The target is a DUF1636 domain-containing protein from Cyanophyceae.

Target sequence: MSETTLMVCALCRFSAQERSRNGVAGGQYLIDQLRQALASRQLQDAVKIEPLRCMAGCHQPCNVSIAAPGKLTFIFSGVAPTTGAASVSEFCQQYAATTDGRVPYGDRSLAIRRATAFVLPPLPTP

Starting nanobody, numbered sequentially along the chain: EVQLVESGGGVVQPGGSLRLSCAASGFTIKDSLLYWYRQAAGIERELIARILPNGSIGYVDSVKGRFTISRDNSENTMYLQMNSLRAEDTGLYYCAKYTYSRSSGDYGDIWGQGTLVTVSS

Modelled complex:
Amino acid sequence: MSETTLMVCALCRFSAQERSRNGVAGGQYLIDQLRQALASRQLQDAVKIEPLRCMAGCHQPCNVSIAAPGKLTFIFSGVAPTTGAASVSEFCQQYAATTDGRVPYGDRSLAIRRATAFVLPPLPTP
Amino acid sequence: EVQLVESGGGVVQPGGSLRLSCAASGFTIKDSLLYWYRQAAGIERELIARILPNGSIGYVDSVKGRFTISRDNSENTMYLQMNSLRAEDTGLYYCAKYTYSRSSGDYGDIWGQGTLVTVSS
Repeated sequence: MSETTLMVCALCRFSAQERSRNGVAGGQYLIDQLRQALASRQLQDAVKIEPLRCMAGCHQPCNVSIAAPGKLTFIFSGVAPTTGAASVSEFCQQYAATTDGRVPYGDRSLAIRRATAFVLPPLPTP
Repeated sequence: EVQLVESGGGVVQPGGSLRLSCAASGFTIKDSLLYWYRQAAGIERELIARILPNGSIGYVDSVKGRFTISRDNSENTMYLQMNSLRAEDTGLYYCAKYTYSRSSGDYGDIWGQGTLVTVSS
């Protein structure tokens, strides 16, 4: 089964000044919002959210990555925890609708275009 | 020309079954995100099922276990098998293809004309 994985830094901050709200880190808040947004698109069973520890970018909002076997990998940086779930979930739909992960630059929302840090080729198949 | 044509609607008693077809032309259904929607009178369209290119299928709770989406790639046709039909399933059923291209200006999904399903005794 080819499964789309949405990797989200769970520990990223709401802002440089605000790590958490009511004990919930910015990244965890984004993850919670993404679960709801994916469910509203009937994608909750097609896109697996994988929380990760953030290795870098402690002063930035969240890093988010989407990947699937045989598809391009997108790495997004600076995704705002409070507002980013809408654009990321829209991108998940666009990505899931492709066979190869190619969502052309012109088809991406402004928020996703601004957040796209890297686009990586598919992993080689054995 | 990209086109979707629904068929198979009709009148059926509660508890009955119907199989809807969505014949596609102008594109390959195996490479597409496809939907079934329904619309009761005076209500906005409701997504009920979808199938992704990788074969992943999703249903809304109100139809899980009663409806089955499938596709026949050789006939370029998607199906909706509806079992255990209820009065609330009455409505106009549409198939749709996800289409989204900001660069080409194609922002809307491609829709069929709809096929009417009436569940009444």

All structures and binding effects described here are computed, not measured.

## Leu33→Glu

The first variant makes the substitution Leu33→Glu in the binder's CDR1, where leucine rests against target Ala97. As far as binding goes, it is predicted to be highly detrimental, and the starting design remains the parent, the best design so far. No reliable pose emerges, possibly because a carboxylate is costly to bury against a methyl group.

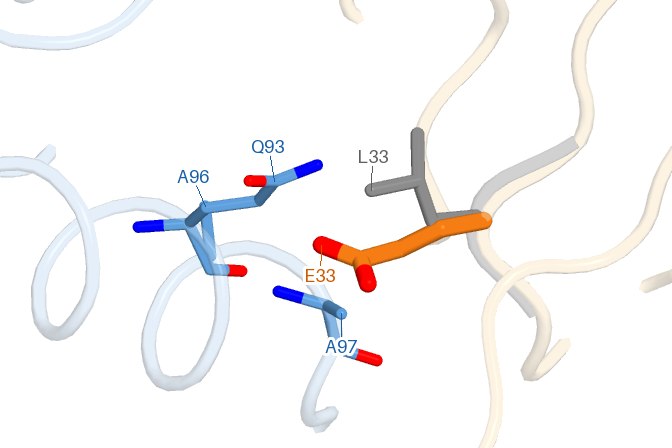
Leu33→Glu overlaid on the parent's pose, with the old side chain gray, the new one orange, and target Gln93, Ala96 and Ala97 blue. The close-ups each come from a single predicted structure, whose polar contacts are dashed; the text counts only contacts that most of the models share.

## Arg102→Leu

Arg102 in CDR3 forms a salt bridge with target Glu90 and lies against Asp107 and Ser109. Under Arg102→Leu, the interface is expected to become much weaker. The binder cannot be placed with confidence, probably because leucine offers this polar patch neither charge nor side-chain hydrogen bonds.

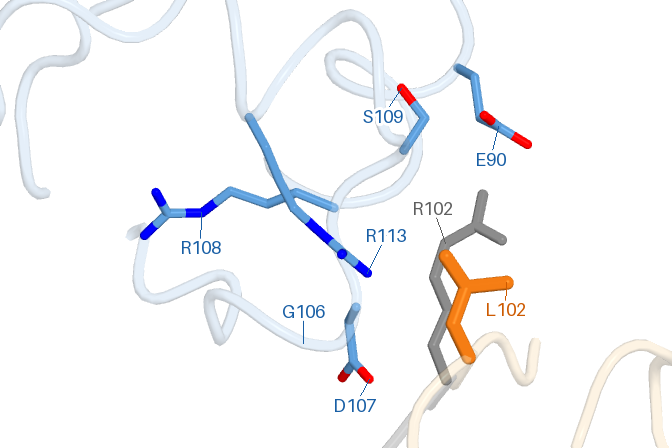
Arg102→Leu with target Glu90, Asp107 and Ser109.

## Tyr98→Leu

Tyr98→Leu removes a CDR3 ring that covers Gln93, Gln94 and Ala97 on a target helix. The computed outcome for engagement of the target is a large loss. The resulting pose is uncertain, but leucine may be too small to span the same surface.

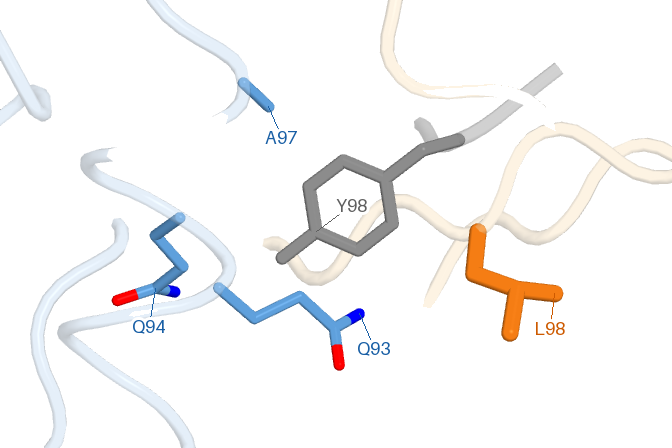
Tyr98→Leu with target Gln93, Gln94 and Ala97.

## Tyr100→Phe

Tyr100→Phe takes the hydroxyl from a CDR3 ring that contacts target Gln94 and Asp107. For predicted binding, the substitution is beneficial, and this variant becomes the parent. The ring now lies against target Glu90, while binder Arg102 hydrogen-bonds to the backbone of target Asp107. Losing the hydroxyl may let both side chains settle more favorably.

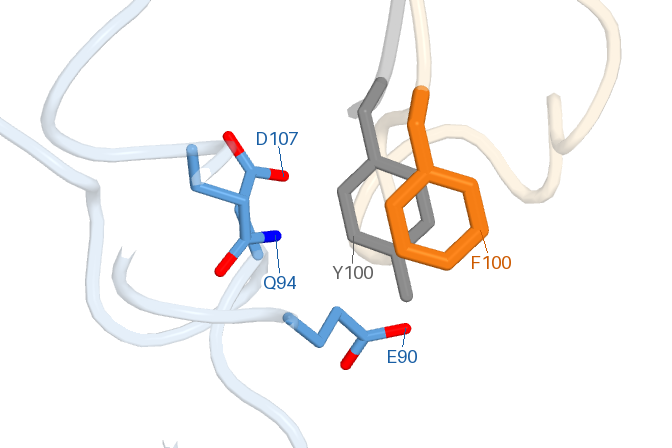
Tyr100→Phe with target Glu90, Gln94 and Asp107.

## Pro53→Trp

Pro53 in CDR2 sits against target Ala97. With Pro53→Trp, the modelled interface becomes far weaker, and the parent is retained. No dependable pose is found. The indole may be too bulky here, or the loop may need proline's rigidity.

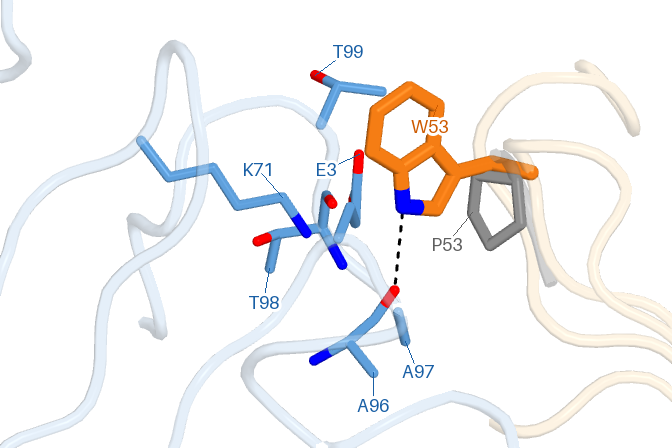
Pro53→Trp with target Ala96, Ala97, Thr98 and Thr99.

## Arg102→His

Arg102→His replaces the binder arginine that now pairs with target Glu90, bonds to the Asp107 backbone and lies along Asp107, Arg108 and Ser109. The predicted result is a loss of engagement. Histidine keeps contact with that loop and has a backbone hydrogen bond to Asp107, but meets Glu90 through a hydrogen bond, which probably only partly replaces the salt bridge.

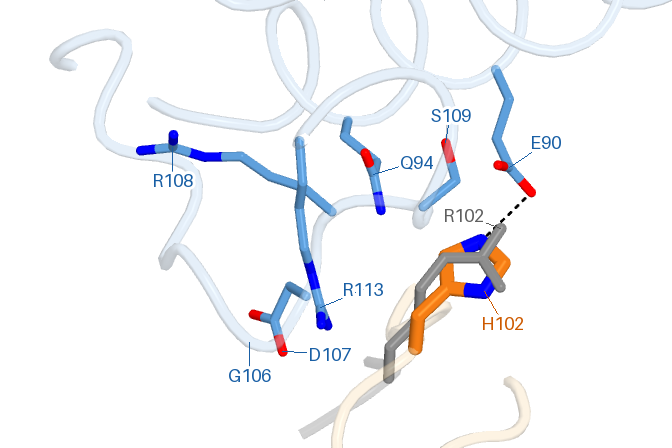
Arg102→His with target Glu90, Asp107, Arg108 and Ser109.

## Leu33→His

Leu33→His alters a binder leucine that touches target Gln93 and Ala97 in the current parent. In terms of binding, it is computed to be strongly detrimental. Like glutamate, histidine yields no trustworthy pose, suggesting that this position needs a nonpolar side chain of roughly leucine's shape.

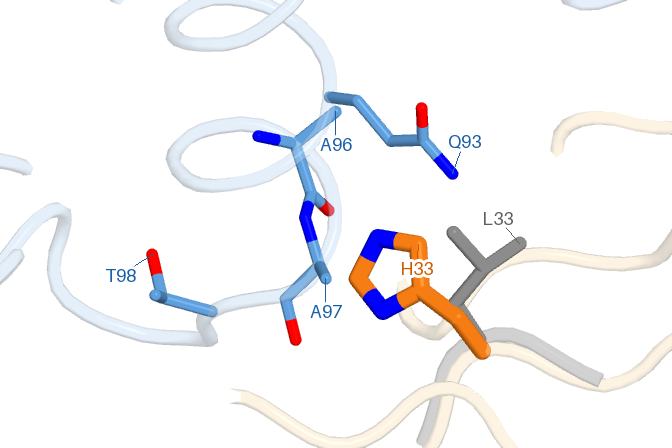
Leu33→His overlaid on the parent's pose, with target Gln93, Ala96, Ala97 and Thr98.

## Arg50→Met

Arg50 in CDR2 leans on target Gln42 and hydrogen-bonds to its backbone. Under Arg50→Met, the interface is predicted to weaken greatly. The binder's placement becomes uncertain. Methionine is long and flexible but has no side-chain donor, so the missing hydrogen bond is a plausible cause.

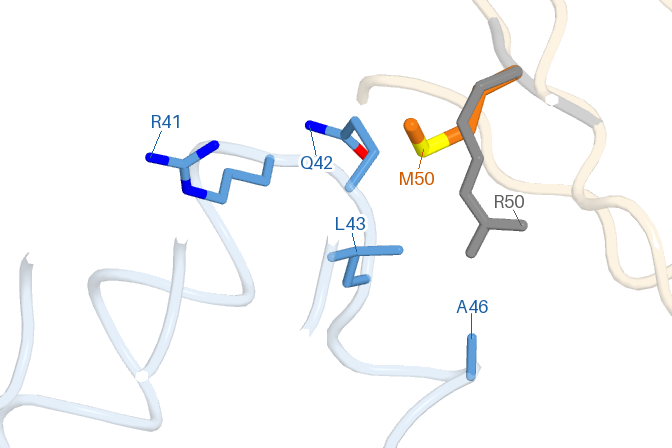
Arg50→Met overlaid on the parent's pose, with target Arg41, Gln42, Leu43 and Ala46.

## Lys30→Ser

Lys30→Ser shortens a CDR1 residue that has no persistent contact with the target. The computed outcome is improved engagement, and the substitution is carried forward alongside Phe100. Serine only grazes target Thr99, which is too little to explain the gain.

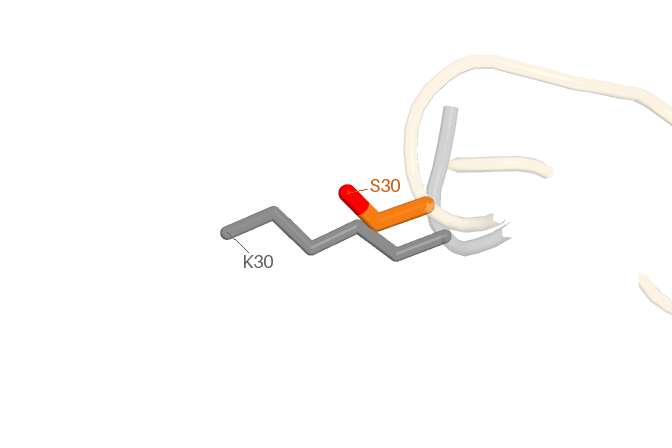
Lys30→Ser, with no target residue near enough to be drawn.

## Ser56→Asn

Ser56→Asn lengthens a CDR2 side chain that just brushes target Asp45 and Ala46. As far as binding goes, it is expected to be beneficial, and the variant becomes the parent. Asparagine hydrogen-bonds to the Asp45 backbone and rests on Ala46, apparently because its amide reaches farther than the serine hydroxyl.

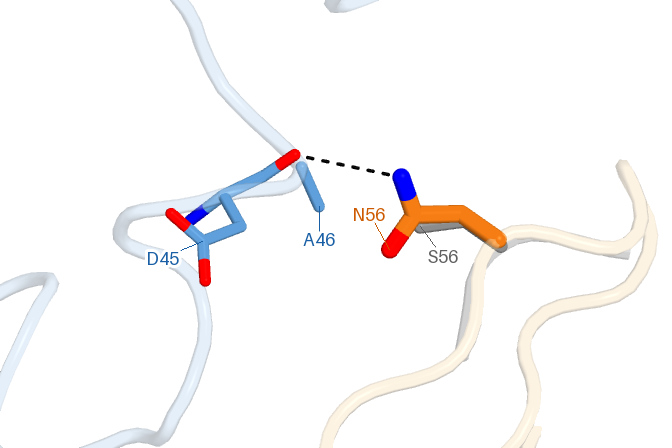
Ser56→Asn with target Asp45 and Ala46.

## Pro53→Trp revisited

Pro53→Trp recurs in a parent whose proline contacts both Ala97 and Thr98 of the target. The modelled interface again becomes much weaker. Once more there is no reliable pose, which suggests a local problem of size or loop shape that binder Ser30 and Asn56 do not relieve.

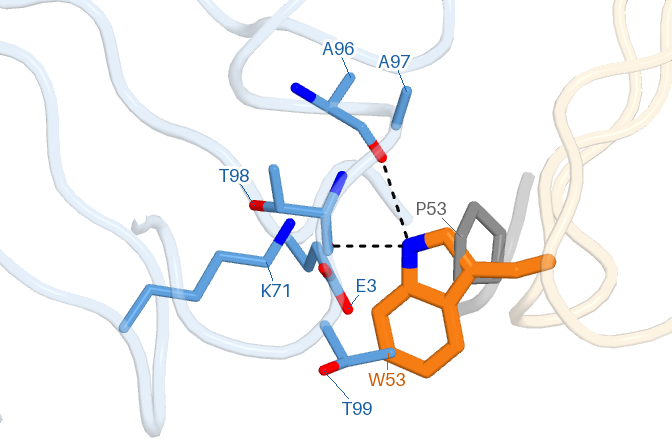
Pro53→Trp with target Glu3, Lys71 and Ala96 through Thr99.

## Asp109→Pro

Asp109→Pro changes a CDR3 residue with no lasting target contact. The predicted outcome for engagement is a large loss. Proline makes no steady contact either, yet the interface shifts. Binder Val60 and Phe100 gain contacts with target Gln42 and Gln93, respectively, and binder Tyr107 hydrogen-bonds to target Glu90. Meanwhile, binder Asp31 and Tyr98 leave target Thr99 and Ala97, and binder Asn56 loses its bond to target Asp45. Proline's restricted backbone may reshape CDR3 and tilt the whole binder.

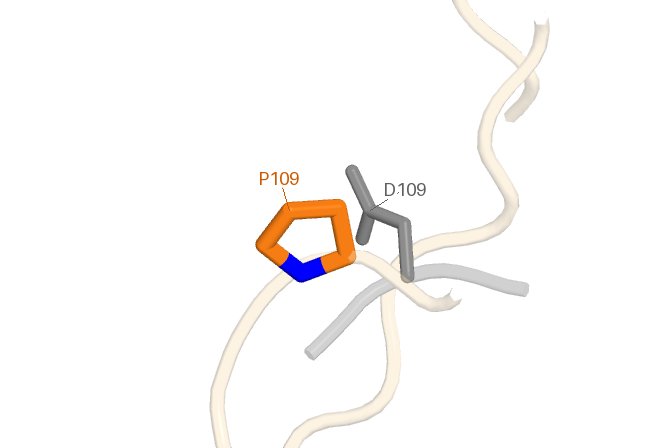
Asp109→Pro, with no target residue within drawing range.

## Asn56→Gly

Asn56→Gly deletes the binder side chain that meets target Ala46 and the Asp45 backbone. For binding, this is computed to be very detrimental. Glycine holds neither contact, and a new salt bridge between binder Arg50 and target Asp45 does not compensate. Together with the serine comparison, this points to the value of the amide, although added loop flexibility may also matter.

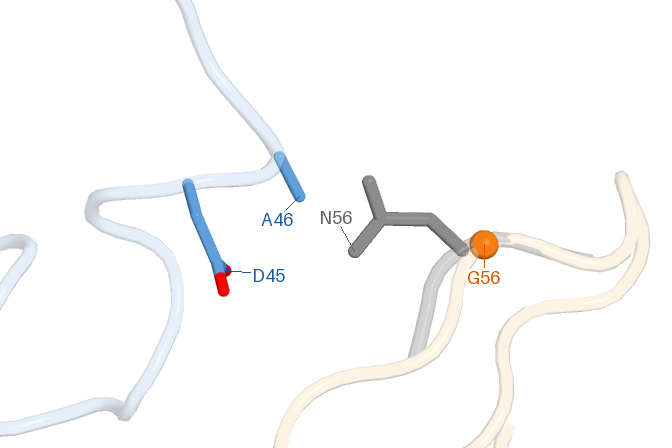
Asn56→Gly with target Asp45 and Ala46.

## Arg102→Lys

Arg102→Lys preserves the charge of the binder residue that links target Glu90 to the loop from Asp107 to Ser109, close to the target's similarly charged Arg113. The interface is expected to become far weaker. Lysine forms a salt bridge with Asp107 instead of Glu90. Binder Phe100 moves from target Glu90 to Thr98, Pro104 and Asp107, binder Ser101 loses its hydrogen bond to target Asp107, and binder Ser103 leaves target Gly106. Charge alone thus seems insufficient. Histidine, which still joins Glu90 to the loop, costs its parent less than lysine or leucine does, suggesting that this link is what matters.

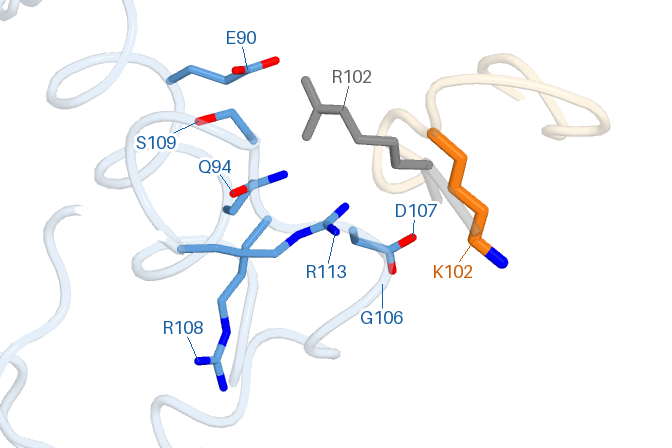
Arg102→Lys with target Glu90, Gly106 through Ser109, and Arg113.

## Asp31→Thr

Asp31→Thr removes a charge from a CDR1 residue lying against target Thr99. The modelled outcome is a loss of engagement. Threonine touches the same residue, so the contacts leave the decline unexplained.

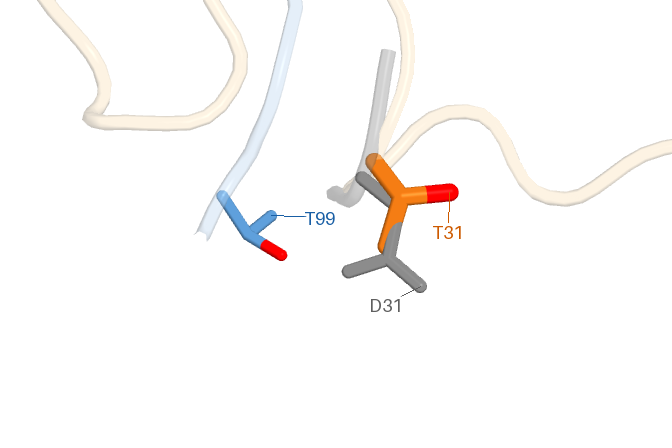
Asp31→Thr with target Thr99.

## Ser32→Lys

Ser32→Lys puts a long, charged side chain in CDR1, where serine lightly touches target Ala97. As far as binding goes, it is predicted to be highly detrimental. Lysine finds no stable partner, and binder Asp31 loses contact with target Thr99, perhaps because the loop moves to accommodate the larger residue.

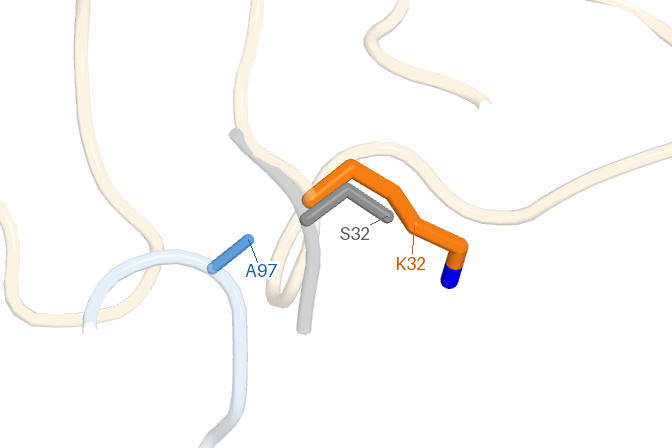
Ser32→Lys with target Ala97.

## The resulting design

The best design carries Lys30→Ser, Ser56→Asn and Tyr100→Phe. It is predicted to engage the target far better than the starting nanobody, although its interface is modelled with only moderate confidence.

Final sequence: EVQLVESGGGVVQPGGSLRLSCAASGFTISDSLLYWYRQAAGIERELIARILPNGNIGYVDSVKGRFTISRDNSENTMYLQMNSLRAEDTGLYYCAKYTFSRSSGDYGDIWGQGTLVTVSS

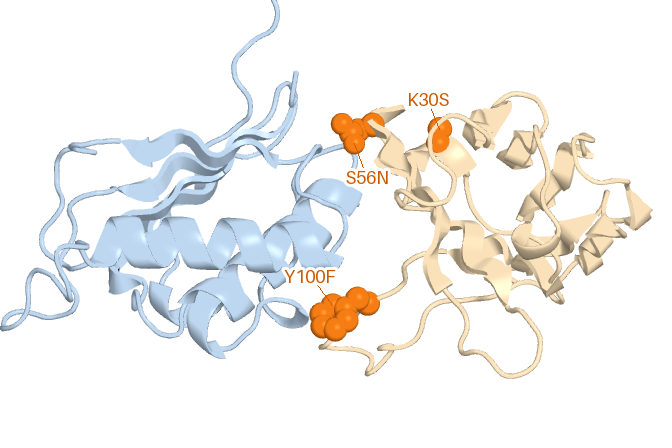
The final complex, with the target pale blue, the binder pale orange and the side chains that differ from the start as orange spheres.

The predictions favor a binder that covers the target helix from Glu90 to Ala97 with nonpolar and aromatic side chains: leucine at position 33, proline at 53, tyrosine at 98 and phenylalanine at 100. On either side they favor polar groups that reach the target's backbone. Binder Arg50 and Asn56 bond to target Gln42 and Asp45, while binder Arg102 joins target Glu90 to Asp107. Binder Tyr35, Leu47, Leu52, Ser101 and Ser103 also make contacts, but their roles are untested.

In CDR1, the preferred residues among those compared are serine at 30 and 32 and aspartate at 31. The predictions disfavor polar replacements at 33, bulky ones at 32 or 53, leucine at 98, glycine at 56, proline at 109, and giving up either interface arginine, even for lysine in the case of Arg102.